# Designing a minibinder against an ASCH domain

A surface rich in carboxylates, amides and exposed backbone poses a chemical problem: water already satisfies these groups, and a binder must replace the hydrogen bonds it displaces. Here a 67-residue minibinder meets such a site on an ASCH domain-containing protein from Lactobacillales. All structures and verdicts on binding below come from computation, not experiment.

Target sequence: MEENLQLFWHQFKVARPEYKSVTVGSAWSFGDSKEMADQLAKLVLSGEKTATASAKVEYEVNNEPLPEVEANRVDIVLDGSNQPVAIIRNTHVYLIPFNEVTASHAYKEGEGDKSLDYWRKEHREFWMRSFKEQAIFGVDIDTMDVVCEEFEVLWAK

Starting binder: DELEAEVAVPPDSDSYQVRGRYGDRTRFVRVDVPRDAPLGVVRAKVYIIRGGRSIPVENQEVTLVRQ

A model of the two together, with the target as the first chain:
Amino acid sequence: MEENLQLFWHQFKVARPEYKSVTVGSAWSFGDSKEMADQLAKLVLSGEKTATASAKVEYEVNNEPLPEVEANRVDIVLDGSNQPVAIIRNTHVYLIPFNEVTASHAYKEGEGDKSLDYWRKEHREFWMRSFKEQAIFGVDIDTMDVVCEEFEVLWAK
Amino acid sequence: DELEAEVAVPPDSDSYQVRGRYGDRTRFVRVDVPRDAPLGVVRAKVYIIRGGRSIPVENQEVTLVRQ
């Protein structure tokens, strides 16, 4: 673990000793670009973003388990420069077809005007690009299963 | 593990998504390079892209080519 992550983790444990039994799952940034990572991290820090979404097919093609709610496992959110900015923990995880994602979920993602229309447009464009780059073919985005995760910020520096 | 990938760079970007061999399989990765990086072999920050997330791995050599 890099020195900046070790320092951030230590600061968290000192600031929040009630979480002494919590372990780090992984450290990552939102999206697939530097700019998305910075933008979405700011939304988490402002409290506007408390949810995220991913495509179930990505877990399937990589033979990886779906995200879960695990009370003693947290993740570290990184910004676009790989600096840790927040400790988060999933509170709710569910599957839903893309075309059935709710306005409530879109609001919790906190992007743009927080509308479902904005969420659908941005996420359709994102997955169209991402699936092409990953050579994931034959997926109808409008009917695919989306993994929706709701999370809380336990700590931010 | 070692990444085997070529990145075709347009002049207006410092972050690219490519498929490359990493470990025992081909993976989708993000590669961050400076906009003014020279063509050829460079050391870059590499991320595994999974579930709409970028998970950093150690810096890797990648080959930058002009599209």
């Amino acid at each position: 673990m890099e020195e900046n992550l070790q320092l951030f983790w230590h600061q968290f444990k000192v600031a929040r000793p009630e979480y002494k039994s919590v372990t780090v799952g992984s450290a990552w940034s939102f999206g697939d670009s530097k700019e998305m990572a910075d933008q979405l991290a700011k939304l988490v820090l402002s409290g506007e973003k408390t949810a995220t979404a991913s495509a179930k097919v990505e877990y399937e093609v990589n033979n990886e388990p779906l995200p879960e709610v695990e009370a003693n496992r947290v993740d570290i959110v990184l910004d676009g420069s790989n600096q840790p900015v927040a400790i988060i923990r999933n509170t709710h995880v569910y599957l839903i077809p893309f075309n059935e994602v709710t306005a409530s979920h879109a609001y919790k993602e906190g992007e743009g005007d927080k509308s479902l229309d904005y969420w659908r447009k941005e996420h359709r464009e994102f997955w169209m690009r991402s699936f092409k780059e990953q050579a994931i073919f034959g997926v109808d985005i409008d009917t695919m299963d989306v993994v929706c995760e709701e999370f809380e910020v336990l700590w931010a520096k | 593990d070692e990444l085997e990938a070529e990145v075709a760079v347009p002049p207006d970007s410092d972050s690219y998504q490519v498929r490359g061999r990493y470990g025992d399989r081909t993976r989708f990765v993000r590669v961050d390079v400076p906009r003014d990086a020279p063509l050829g072999v460079v050391r870059a920050k590499v991320y595994i892209i999974r579930g709409g997330r970028s998970i950093p791995v150690e810096n890797q050599e990648v080959t930058l080519v002009r599209q």

In the starting model, binder G52 and S54 pair backbone to backbone with target G31, and S54 also with S29. Binder R50 and R53 form salt bridges with target E64 and E149, respectively. Each mutant is compared with the parent sequence, the best design so far. Mutations always refer to the binder.

## The outer strand and the target's D32 loop

E61R scores about level with the parent sequence. Neither side chain on strand 6 holds a contact with the target, which may explain why reversing the charge matters so little.

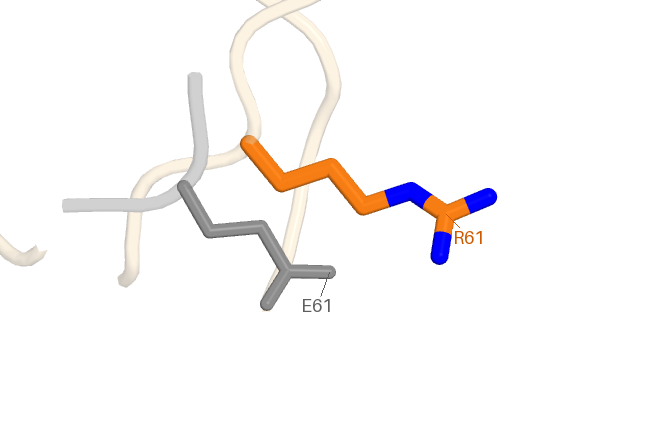
E61R, with no target residue near enough to draw; close-ups show old side chains in gray, new ones in orange and target residues in blue. These views use one predicted model apiece and draw its polar contacts as dashes; a bond that most other predictions lack is treated as absent in the text.

R30H+Y47F is inferior by the score. On strand 3, R30 rests against target S33 and K34, whereas histidine only grazes D32. On strand 4, phenylalanine retains the tyrosine's packing against target N82. The visible loss is at position 30, though either mutation could contribute.

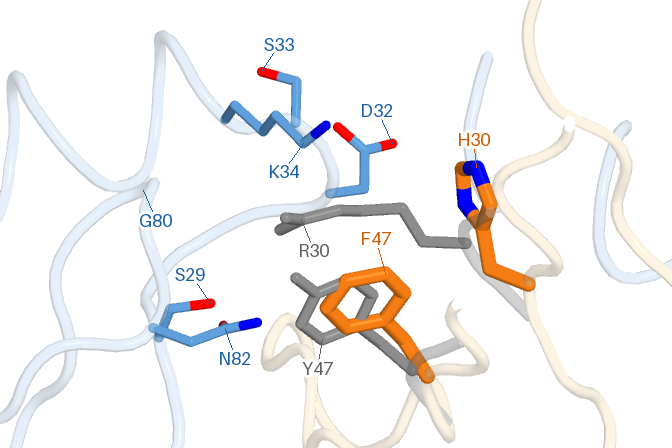
R30H+Y47F near target D32, S33, K34 and N82.

R30N is also inferior. Asparagine makes no lasting contact, and binder Q17 loses its hydrogen bond to the target's D32 backbone. Arginine's reach probably helps seat the binder against this loop.

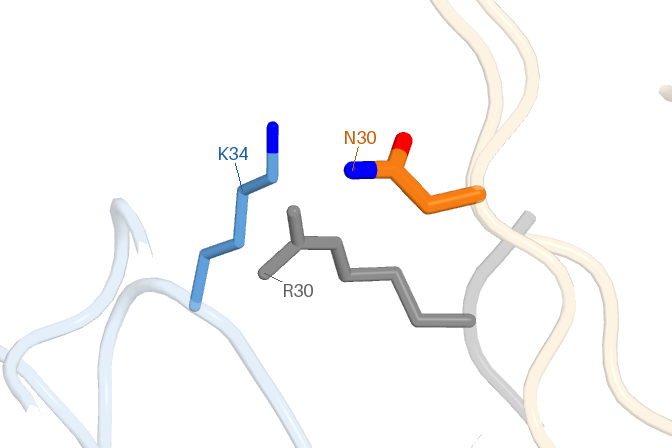
R30N near target K34, with the old binder superimposed on the new pose.

## The flanks at target N82, E133 and E64

K45R is superior by the score and enters the parent sequence. Lysine on strand 4 only brushes target N82, while arginine packs against it, plausibly helped by its broad guanidinium group. The gain comes despite binder F28 losing contact with target Q134.

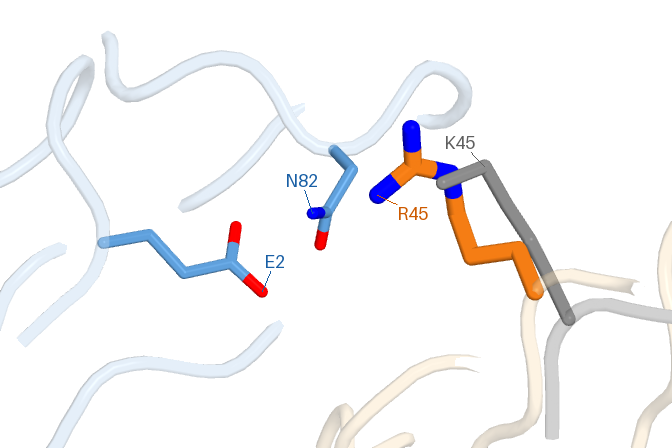
K45R near target E2 and N82.

With Q17Y, the result is inferior. Tyrosine on strand 2 keeps the hydrogen bond to the target's D32 backbone and adds packing on E133. Other contacts form too, but binder R30 loses its hold on target S33, K34 and G80, which may outweigh them.

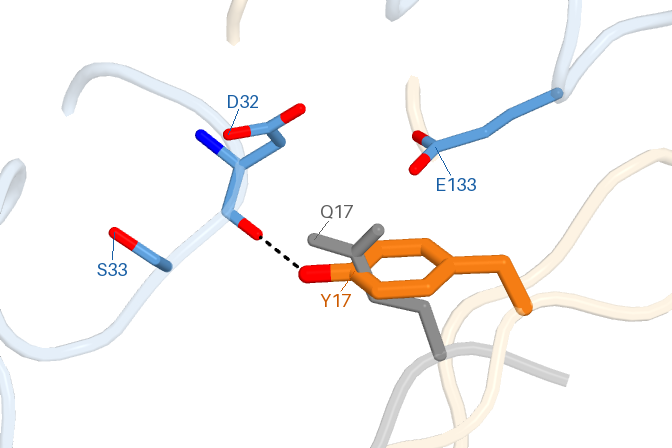
Q17Y near target D32, S33 and E133.

F28R leaves the score essentially unchanged. Phenylalanine on strand 3 lies against target E133; arginine packs and forms salt bridges with both D32 and E133. It also approaches target R129, so repulsion and the cost of shedding water may cancel the attraction.

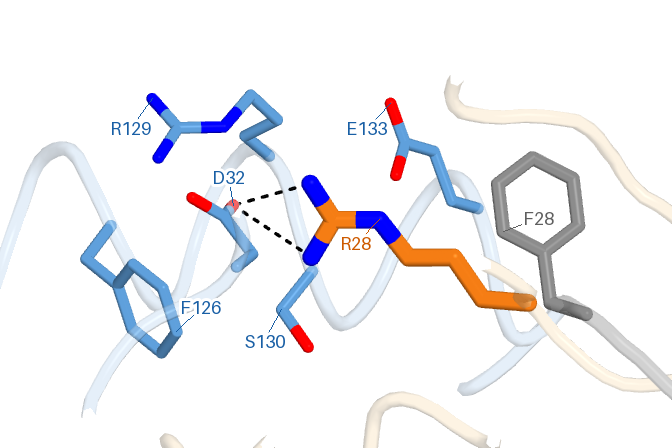
F28R near target D32, R129 and E133.

Q17Y+R50S proves superior and becomes the parent sequence. Y17 keeps the backbone hydrogen bond and packs on target D32 and E133. On strand 4, serine replaces R50's packing and salt bridge with a hydrogen bond to target E64, and binder R27 gains a salt bridge to that glutamate. Since Q17Y alone is inferior, R50S makes the difference in this pairing, perhaps by making room for R27. Its effect without Y17 is untested.

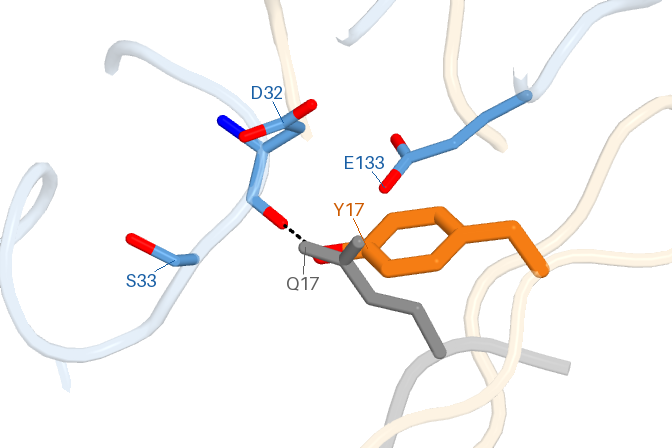
Q17Y, from Q17Y+R50S, near target D32, S33 and E133.

## The binder's periphery and strand 3

For S15T, the score is about the same. Neither residue on strand 2 engages the target, and binder R30 loses a hydrogen bond to the target's D32 backbone at no evident cost.

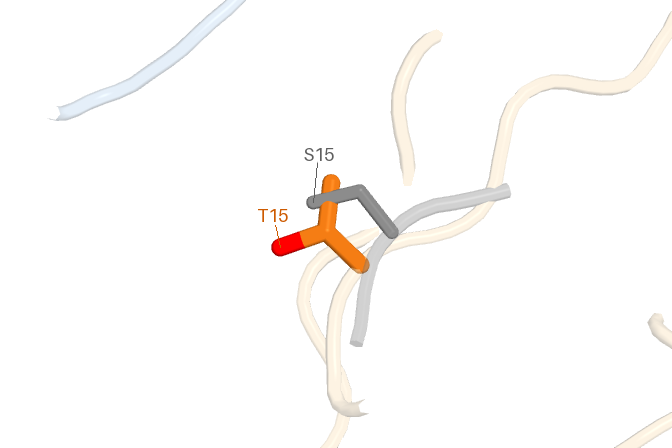
S15T, with no target residue within drawing range.

P10D comes out superior and is carried forward. This loop position has no steady target contact before or after. Binder R19 gains packing on target A135 while P56 loses it on N82, an exchange that does not clearly explain the result.

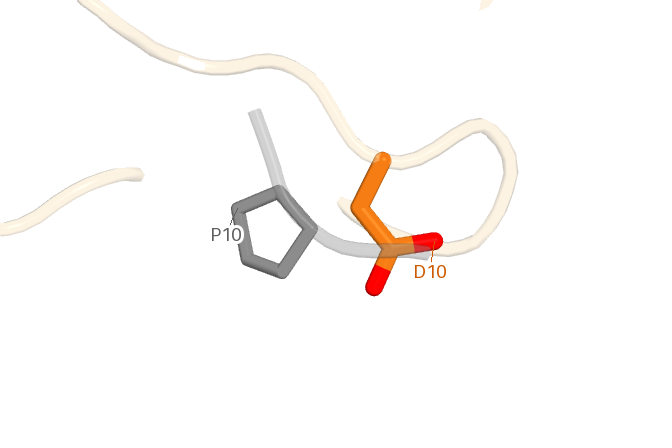
P10D, with no target residue close enough to show.

R27H ties, roughly, with the parent sequence. Histidine on strand 3 gives up the salt bridge to target E64, while binder R19 gains a hydrogen bond to the target's Q134 backbone and R30 packs on D32. Other contacts are lost, but the bridge appears dispensable in this background.

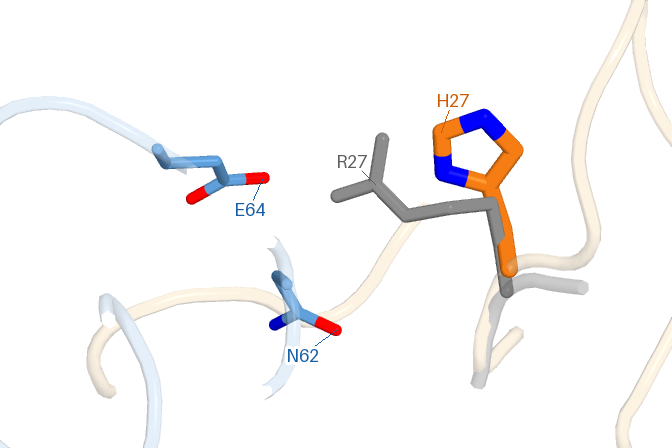
R27H near target N62 and E64.

V9I makes no real difference to the score. The extra carbon sits in a loop without steady target contacts.

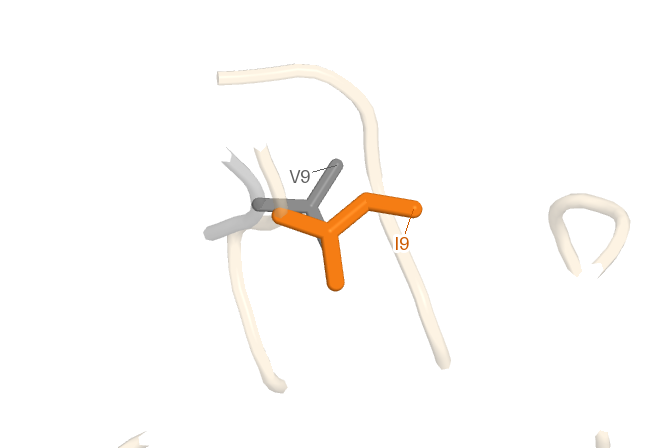
V9I, with no target residue near enough to draw.

R25Y+R30Y is far inferior. Y25 on strand 3 trades a hydrogen bond to the target's N62 backbone for contacts with N63. Y30 merely skims target K34, abandoning arginine's contacts with D32 and S33. This fits the earlier replacements of R30, though R25Y may share the cost.

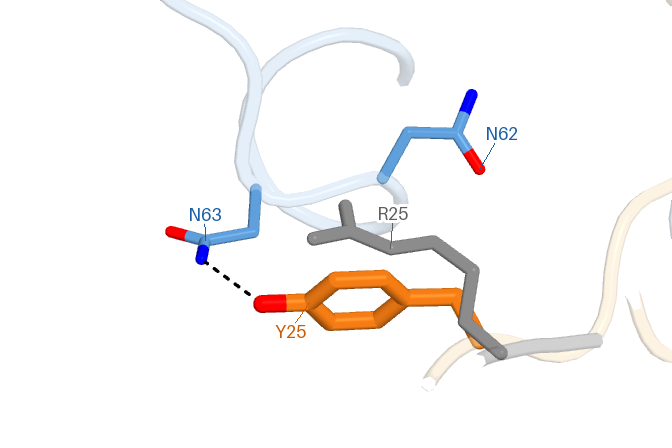
R25Y, from R25Y+R30Y, near target N62 and N63.

By the score, R43P+V46A+Q60P is superior, and all three join the parent sequence. Neither the two loop positions nor position 46 on strand 4 contacts the target steadily, before or after. Binder R27 gains packing on target N62, and R19 shifts from A135 to the Q134 backbone. Prolines may stiffen the loops, but no single mutation can be credited.

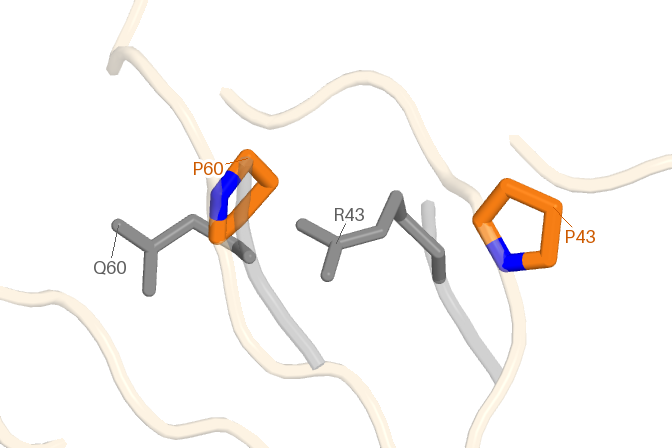
R43P and Q60P, with no target residue within drawing range.

## The paired strand and its neighbors

R19K+R27P+S54E scores as far inferior. On strand 5, E54 keeps the backbone pairing with target S29 but loses serine's bonds to G31. P27 gives up the salt bridge to target E64, K19 bonds to the backbone of V61 instead of Q134, and binder Y17 lets go of D32. Glutamate may clash with this acidic loop, and proline may distort strand 3; their effects cannot be separated.

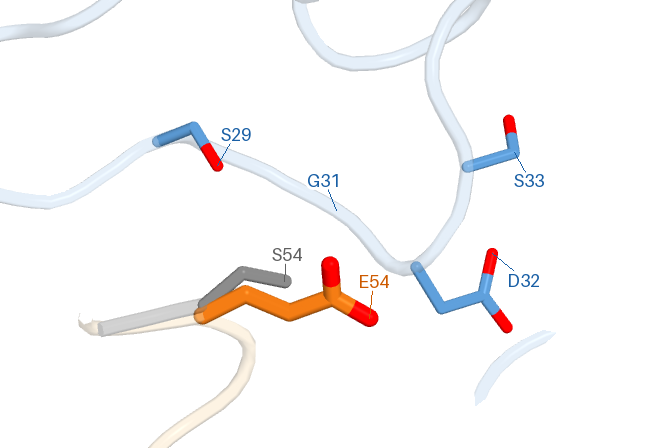
S54E, from R19K+R27P+S54E, near target S29, G31, D32 and S33.

R53G+I55G is far inferior too. In the parent sequence, R53 lies against target W28, hydrogen bonds to Y59 and bridges to E149, while I55 lightly touches A27 and W28. The mutant cannot be placed with confidence, so its contacts are unknown. Two glycines probably both remove an anchor and loosen strand 5.

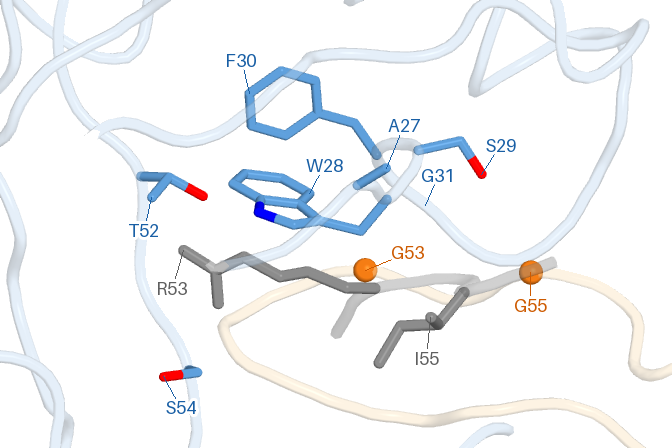
R53G+I55G near target A27, W28, S29 and F30.

R27N falls far below the parent sequence by the score. Asparagine loses arginine's contacts with target N62 and E64, and binder G51 loses its backbone hydrogen bond to E58. Since R27H earlier sheds the salt bridge harmlessly, that loss alone is an incomplete explanation. Position 27 may matter more now that it packs on N62, or asparagine may suit the strand poorly.

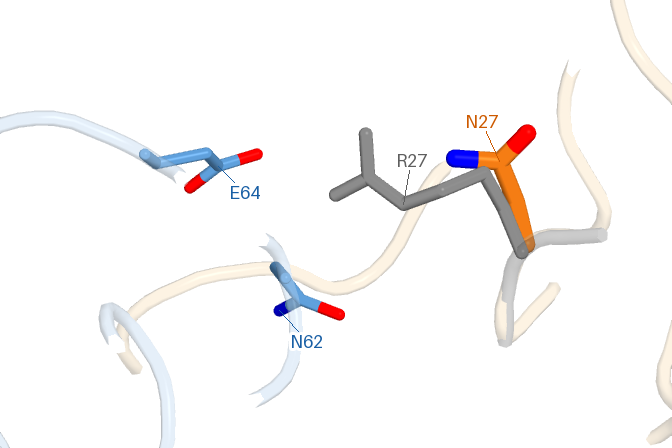
R27N near target N62 and E64.

The verdict on R27H+F28R+V65R is far inferior. H27 loses target N62 and E64, R28 adds salt bridges to D32 and E133, and position 65 on strand 6 remains out of contact. Binder G52 also loses its hydrogen bond to target E58. R27H and F28R are each neutral in earlier backgrounds, so the cause could be their combination, the changed parent sequence or V65R.

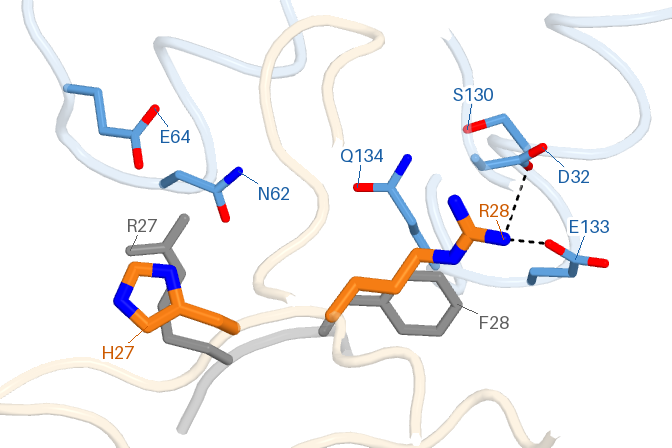
R27H and F28R near target D32, N62, E64, E133 and Q134.

## The whole interface

The best design carries P10D, Q17Y, R43P, K45R, V46A, R50S and Q60P. It is far superior to the start by the score, with a confidently predicted interface.

Final binder: DELEAEVAVDPDSDSYYVRGRYGDRTRFVRVDVPRDAPLGVVPARAYIISGGRSIPVENPEVTLVRQ

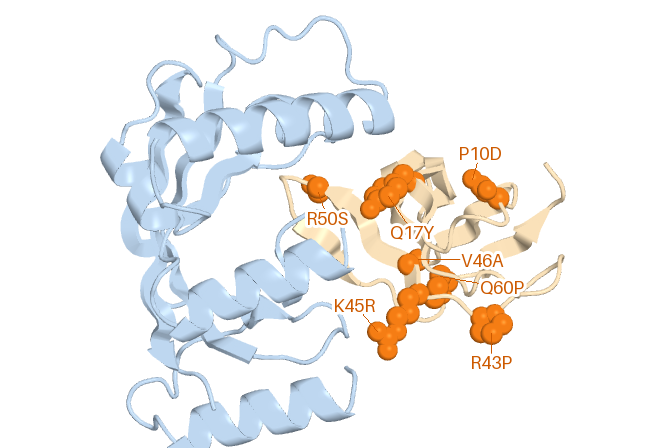
The final complex, with the target pale blue, the binder pale orange and side chains that differ from the start as orange spheres.

The predictions favor a binder that pairs G52 and S54 with the backbone of target S29 and G31, and offers the backbone of G51 and G52 to target E58. Beside this core, they favor arginines with reach: R53 at target W28, Y59 and E149, R30 at D32 and S33, R27 at N62 and E64, and R45 near S81 and N82. Aromatic Y17 against target D32 is favored together with a small, polar S50 at E64, while F28 and Y47 cover E133 and N82.

The predictions disfavor replacing R30, putting asparagine at 27, and the combinations that bring glycine or glutamate into strand 5. Extra salt bridges alone do not ensure better predicted binding, and a mutation's effect can depend on its partners.